# What an MGMT family protein asks of an antibody, one replacement at a time

The surface in question has two characters. One part is helical and rich in arginine, with small and greasy side chains between the charges. The other is a loop where a leucine and a proline sit side by side, flanked by acidic residues. An antibody Fv covers both, its heavy chain mostly over the leucine-proline loop and its light chain mostly over the helical part. The target is an MGMT family protein from an unclassified Paenibacillus, belonging to a family named for a DNA repair enzyme.

Target sequence: MQPFTRRAVAVIRSIPAGKVMTYAQIAEAAGSRRGARQVVRILHSLSESQRLPWHRVVDAQGRLVIADEEARFTQRIRLLEEGVEVGADDRIDLATYRHFPDVPLPEDAPPEDALPDELDDDEI

Starting antibody, heavy then light chain: VH: EVQLVESGGGLVQPGGSLRLSCAASGYTFSSNIMNWVRQAPGKGLEWVGMIRPSSGATRYNQKFKDRFTISVDKSKNTLYLQMNSLRAEDTAVYYCARAMDTGESDVFDYWGQGTLVTVSS VL: DIQMTQSPSSLSASVGDRVTITCRASKTVFRFLAWYQQKPGKAPKLLIYSASTLQSGVPSRFSGSGSGTDFTLTISSLQPEDFATYYCQQDFETPWTFGQGTKVEIK

Predicted structure:
Amino acid sequence: MQPFTRRAVAVIRSIPAGKVMTYAQIAEAAGSRRGARQVVRILHSLSESQRLPWHRVVDAQGRLVIADEEARFTQRIRLLEEGVEVGADDRIDLATYRHFPDVPLPEDAPPEDALPDELDDDEI
Amino acid sequence: EVQLVESGGGLVQPGGSLRLSCAASGYTFSSNIMNWVRQAPGKGLEWVGMIRPSSGATRYNQKFKDRFTISVDKSKNTLYLQMNSLRAEDTAVYYCARAMDTGESDVFDYWGQGTLVTVSS
Amino acid sequence: DIQMTQSPSSLSASVGDRVTITCRASKTVFRFLAWYQQKPGKAPKLLIYSASTLQSGVPSRFSGSGSGTDFTLTISSLQPEDFATYYCQQDFETPWTFGQGTKVEIK
């Protein structure tokens, strides 16, 4: 498992019930501000096997954006069960529900943002 | 007011070389990934490649690998595209474009007016 | 490379019409999808990014929907200034790729 993937999995697993994080937040906490695509791949490939709370991840506007309708409905229900209000438009108020992890940046983070799609995800 | 202004287009023979410039202003040049995109006459858009000005890191559409080189001069806030071994199918309007800096999207929020490159035998 | 296919290639419409344009990706691009408007002799203008987020300064009659492989741009009430060519673009995986374009013409 690549170092970014290991850190992203740990960040996702750390999201408390009743809170959410965005794809970009997870990527930044894992060491790359440009790693949102890799976070999407991690959630798609590893959520089941790693038992990730994938339902607690939303987009930058607080929207539930999973393409599969059944999974998106499941996400909505799990969030409601945890006390997260989800609007009829599948939107969550990030001011109320966003989690901010207290995780130090990794020492091996790139000096600046990497180019998009630079992170290796072949091992997912 | 972000401005991107391309220059250096013109008529060139097949096998020739040309360097395009893109002068950027109205924002911190090193903050955004910069792109080259081309459009052949009457055709759609084609991504050429990108550069992060702060590090010089580049990524290219494999189609142009080895013929085209993207670079920057940070002191002049200028993006360059060096094109070598030009072919007739390289005839296009070439745009420079700035990628958004949102962390979740790298699509192009500002474009230059374009500069025409004509490769004619 | 991810191929982006737009439909239709062109359409004719009247002012006030509801217009829909579709874009299909050859593999999932999740929500990494943008829409651009281009008028003759001009550079493209960003309308929508992240599938459904409206760019600042773009009229609310434009909306985007979809995720995965199937995306739609909707113009709820076509205006005279909306006659243009529209392109989708994925930004999930390099090379970034565009649809072939959809020309919206006056009926």

Whether a replacement helps or hurts binding here is a computed judgement, drawn from how a structure prediction model rated the modelled interface; the structures are predictions too, and nothing was measured. Residues are numbered sequentially along each chain, not by an antibody scheme.

In the starting model, heavy I33, M50 and A57 covered the target's L115 and P116. Heavy D101 and D106 faced the arginines R33, R34 and R37, as did light D91 at R37. Light F30 and F32 lay along the helix at R37, V40 and H44. Each round below changed the working design, meaning the best one so far.

## Heavy CDR-H2 at the leucine-proline loop, with a first look at CDR-H3

The first round made a T to V replacement at heavy position 58, in CDR-H2. It is predicted to be harmless, no better than the start, so T58 stayed. The threonine made only slight contact with the target's L115, and the valine did the same. The two side chains are similar in size, and swapping a hydroxyl for a methyl probably matters little where contact is so thin.

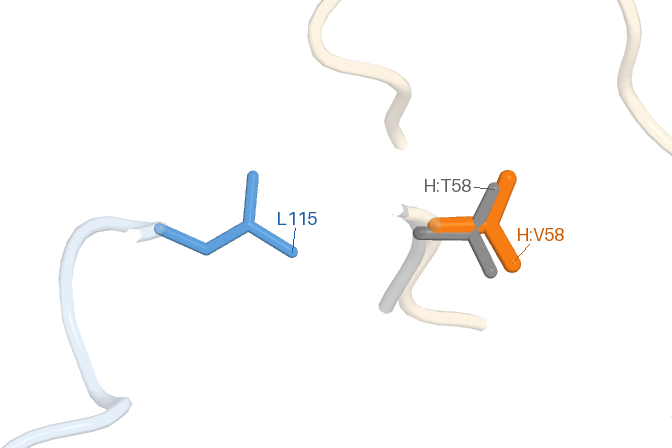
Heavy T58V beside the target's L115, with the old side chain in gray, the new one in orange and the target residue in blue. These views use one predicted model apiece and draw its polar contacts as dashes; the text follows the consensus of the predictions, so the two can differ.

The next round paired two heavy-chain replacements, S to K at position 54 in CDR-H2 and D to Q at position 101 in CDR-H3. Together they came out level with the working design by the score, and neither was kept. Neither S54 nor K54 held a lasting contact with the target. D101 had formed salt bridges with the target's R33 and R34, while Q101 kept a hydrogen bond to R34 alone. That bond may cover part of the loss, but with two changes at once, the pair's neutral result can't be assigned to either.

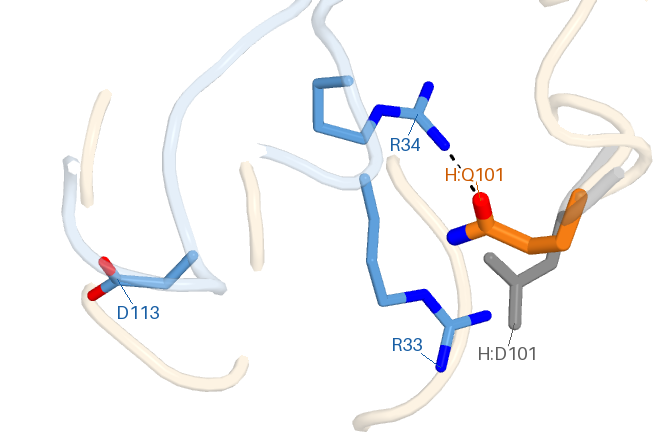
Heavy D101Q with the target's R33, R34 and D113.

Heavy position 58 came up again, this time as T to M. This replacement is predicted to strengthen binding, and M58 entered the working design. Its own contacts don't say why, because methionine touched L115 as lightly as threonine had. The differences were nearby: heavy S54 gained a hydrogen bond to the target's D113, and heavy R59 came to rest against L115 and D117. Light T94, meanwhile, lost a backbone hydrogen bond to D117. Whether these shifts account for the gain is unclear.

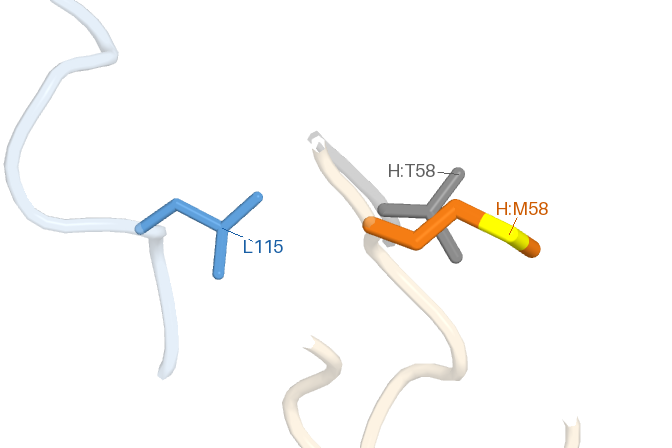
Heavy T58M beside the target's L115.

At heavy position 52, also in CDR-H2, R was replaced by Q. The glutamine version is superior by the score and became the working design. R52 had rested against the target's D113 and hydrogen-bonded to the backbone of D113 and A114, but it also sat near R34, another positive charge. Q52 kept the contact with D113 and gave up those hydrogen bonds, while heavy I33 now also touched R34. A plausible reading is that removing a positive charge beside an arginine was worth more than the bonds that went with it.

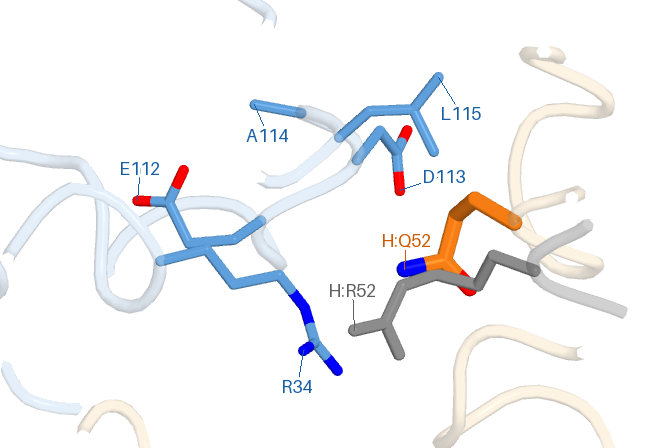
Heavy R52Q with the target's R34, E112, D113, A114 and L115.

## Heavy CDR-H1 and CDR-H3, between the loop and the helices

Attention then moved to CDR-H1, with I to M at heavy position 33. The replacement is predicted to be harmless and brought no improvement, so I33 stayed. Isoleucine had lain against the target's R34, L115 and P116; methionine kept only P116. Elsewhere, light S52 gained a backbone hydrogen bond to R63. Both side chains are hydrophobic and of similar bulk, which may be why the narrower contact cost nothing noticeable.

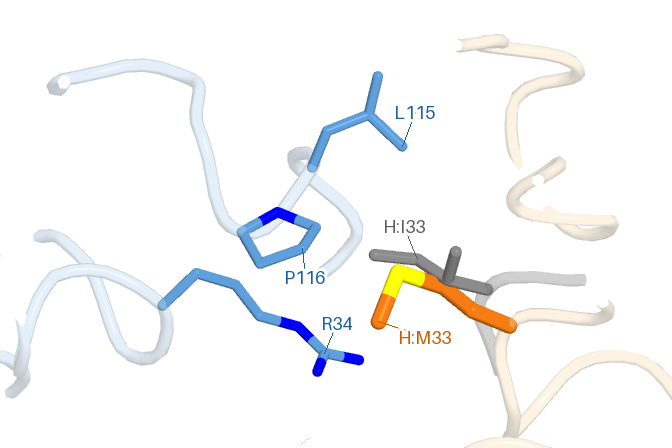
Heavy I33M with the target's R34, L115 and P116.

In CDR-H3, heavy position 104 went from E to Y. Binding is predicted to be stronger with the tyrosine, and Y104 joined the working design. The glutamate had been resting against the target's A60, a small neutral residue that offers a negative charge no partner. The tyrosine reached Y23 and A36 instead. A large aromatic side chain probably suits this mostly uncharged patch better than an acid does.

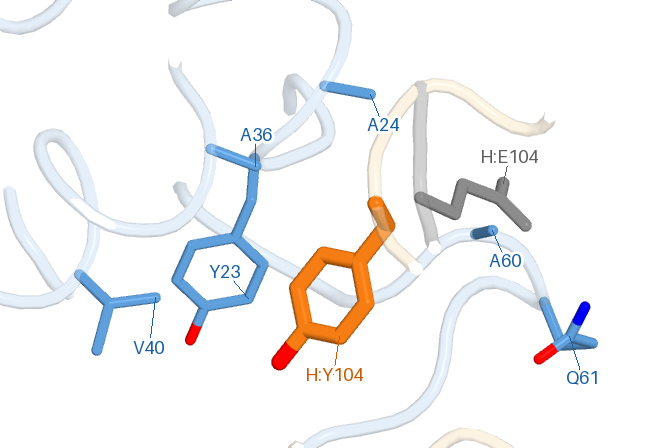
Heavy E104Y with the target's Y23, A24, A36, V40, A60 and Q61.

Two positions along the same loop, heavy 106 was changed from D to Q. This one is predicted to be harmful by a wide margin, and D106 was retained. The aspartate had made salt bridges with the target's R34 and R37 while touching P116. The glutamine still lay against R37 and P116 but, being uncharged, could form no salt bridge. New backbone hydrogen bonds from heavy Y104 to R37 and from light F92 to R41 did not make up for it. The lost negative charge is the likeliest cause.

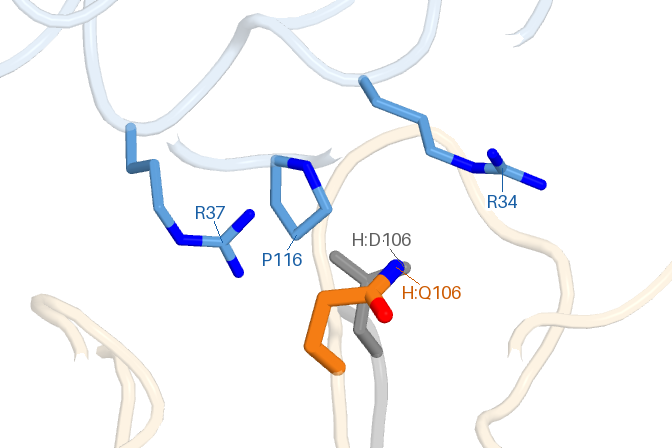
Heavy D106Q with the target's R34, R37 and P116.

## Light CDR-L1 on the helix, alternating with heavy CDR-H2

On the light chain, F was replaced by D at position 32, in CDR-L1. The score puts the aspartate version far below the working design, which kept F32. The phenylalanine had covered the target's R37 and V40. The model gave no trustworthy placement for D32, so its contacts can't be compared directly. What is certain is that the replacement removes a large aromatic side chain from that spot, and this probably lies behind the drop.

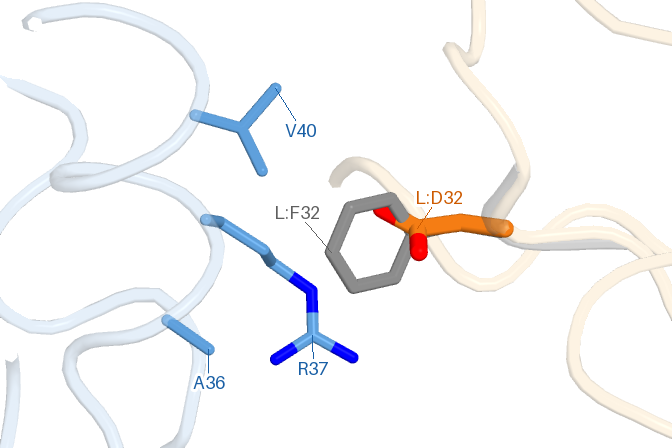
Light F32D, laid onto the earlier design's pose, with the target's A36, R37 and V40.

Back on the heavy chain, A57 in CDR-H2 became N. The two versions are level by the score, and the alanine stayed. Both residues rested against the target's L115. The asparagine is larger and polar, yet it gained no listed contact and lost none, in keeping with a replacement predicted to be harmless.

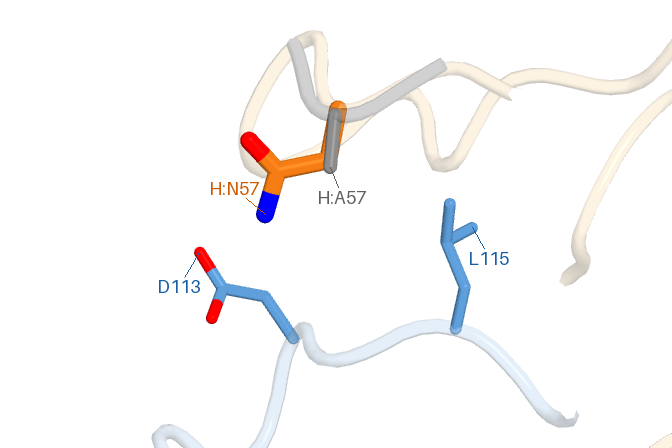
Heavy A57N with the target's D113 and L115.

Light position 30, another phenylalanine of CDR-L1, was then changed to D. Predicted binding was much weaker, and F30 was kept. The phenylalanine had lain against the target's V40 and H44; the aspartate still touched V40 but lost H44. Neighbors shifted as well: light F32 left V40 for A36, light F92 moved onto V40, light S67 gained a hydrogen bond to the backbone of V65, and heavy Y104 lost Y23. A small charged side chain is probably a poor substitute for an aromatic one against a hydrophobic valine.

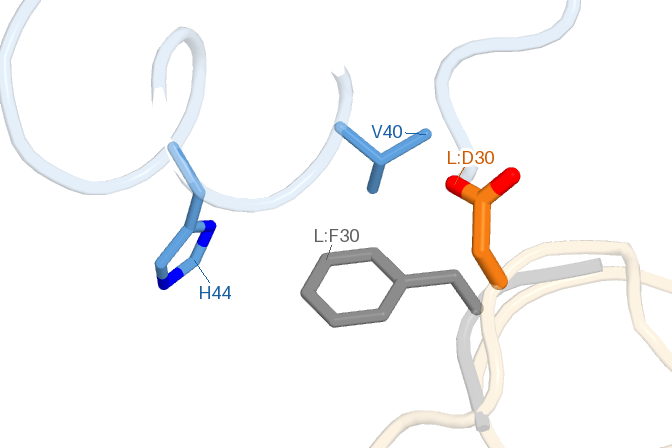
Light F30D with the target's V40 and H44.

Light position 32 returned with a gentler replacement, F to L. It too is predicted to be strongly harmful, and F32 remained. Once more the new side chain had no reliable modelled position, so there are no new contacts to weigh against the old ones at R37 and V40. Leucine is hydrophobic and uncharged, so charge alone can't explain both failures at this position. What leucine and aspartate share is the lack of an aromatic ring and a smaller size, which suggests that the ring's bulk matters here.

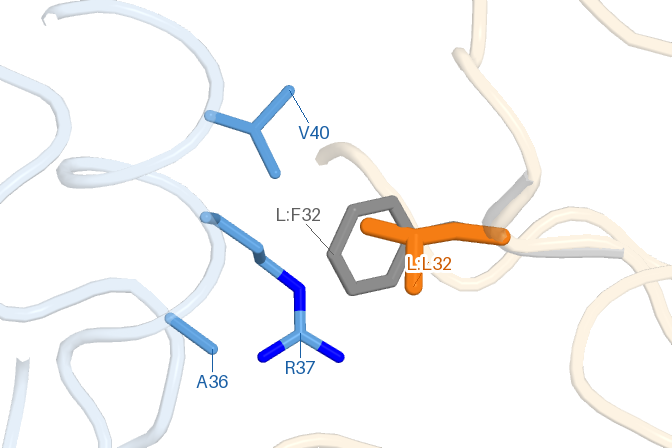
Light F32L, laid onto the earlier design's pose, with the target's A36, R37 and V40.

In CDR-H2 again, heavy R59 was replaced by S. The result was neither superior nor inferior by the score, and the arginine stayed. R59 had touched the target's L115 and D117 and formed a salt bridge with D117. The much smaller serine kept only a hydrogen bond to D117. That remaining polar link may be enough here, since losing the salt bridge carried no visible predicted cost.

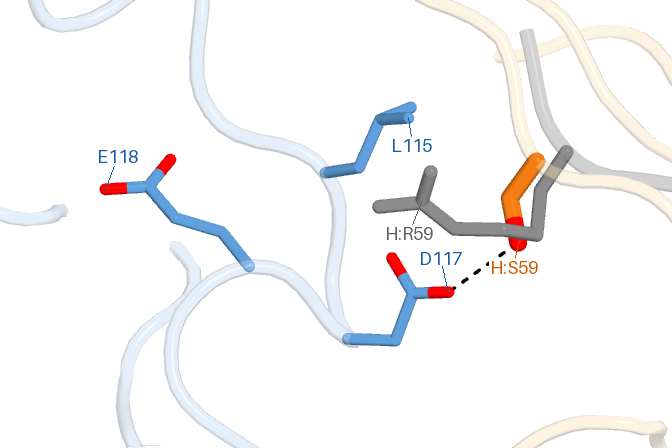
Heavy R59S with the target's L115, D117 and E118.

The following round joined two replacements, M back to T at heavy position 58 and R to F at light position 31, in CDR-L1. The pair is predicted to strengthen binding, and both entered the working design. At heavy 58, contact with L115 was slight before and after. Light R31 had touched the target's V65 while sitting near R63, a like charge; F31 kept V65 and added Y23 and V40. Heavy Q52 also gained a hydrogen bond to the backbone of D113, and heavy Y104 shifted from Y23 to A24 and A60. The contacts point toward F31 as the likelier source of the gain, but neither replacement was tried alone on this design, so that remains an inference.

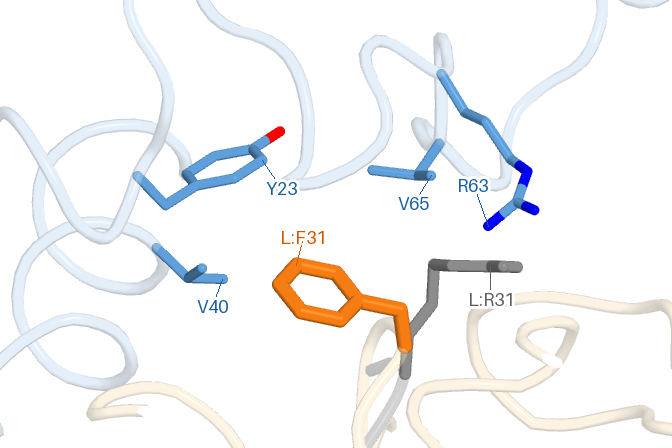
Light R31F with the target's Y23, V40, R63 and V65.

## Light CDR-L3 at R37

In CDR-L3, light position 91 was changed from D to N. The replacement is predicted to weaken binding severely, and D91 stayed in place. The aspartate had paired a salt bridge to the target's R37 with a backbone hydrogen bond to the same residue. The asparagine kept the backbone bond but not the salt bridge, and heavy Y104 lost a hydrogen bond to Q61. Since the two side chains are nearly the same size, the missing negative charge is the probable reason.

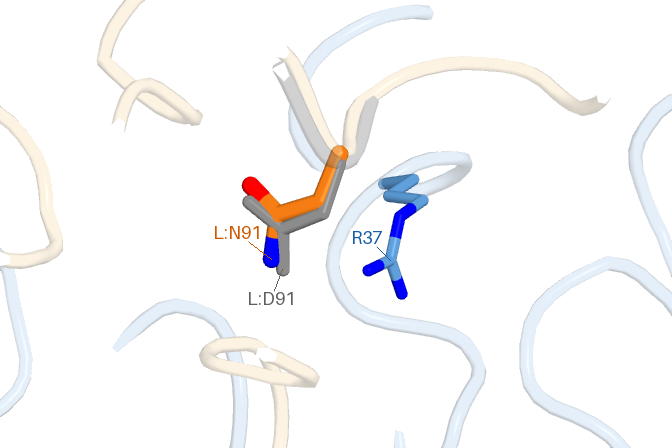
Light D91N with the target's R37.

With the rounds complete, the best design carries heavy R52Q, heavy E104Y and light R31F relative to the start, with heavy 58 back to its original threonine. It is predicted to bind far better than the starting antibody, and its modelled interface is a confident one.

Best design, heavy then light chain: VH: EVQLVESGGGLVQPGGSLRLSCAASGYTFSSNIMNWVRQAPGKGLEWVGMIQPSSGATRYNQKFKDRFTISVDKSKNTLYLQMNSLRAEDTAVYYCARAMDTGYSDVFDYWGQGTLVTVSS VL: DIQMTQSPSSLSASVGDRVTITCRASKTVFFFLAWYQQKPGKAPKLLIYSASTLQSGVPSRFSGSGSGTDFTLTISSLQPEDFATYYCQQDFETPWTFGQGTKVEIK

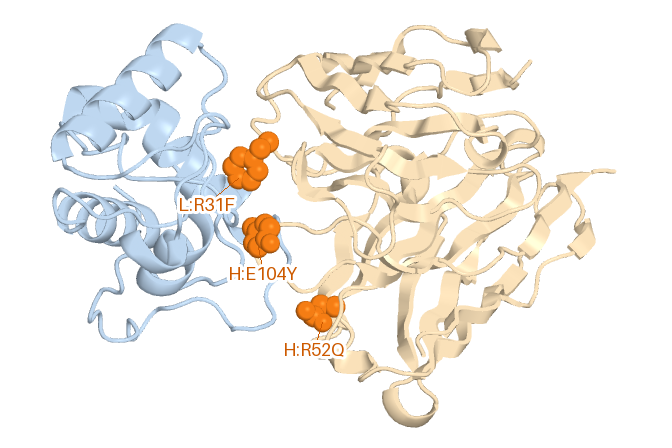
The whole final complex, with the target in pale blue, the binder in pale orange and the side chains that differ from the start as orange spheres.

## What this target wants from a binder

The predictions favor negative charge facing the target's R37. Heavy D106 and light D91 both meet it, and at each position the neutral amide was predicted to be much worse. Not every acid near an arginine is so sensitive: heavy D101 gave way to glutamine without a predicted penalty, though only alongside S54K.

Along the helix at V40, the predictions favor aromatic side chains. Light F32 tolerated neither aspartate nor leucine, and light F30 did not tolerate aspartate, the only replacement tried there. Light F31 fits the same pattern, with the caution that it arrived together with a change at heavy 58. Near Y23, A24 and A60, a tyrosine at heavy 104 is favored over a glutamate.

Over L115 and P116, the heavy chain has more freedom. Positions 33 and 57 each accepted the one replacement tried, as did 59 near D117. Position 58 gave mixed signals that its slight contacts don't explain.

The things to avoid are positive charge close to the target's own arginines, as the gain from R52Q suggests, acids set against V40, and the loss of either acid that pairs with R37.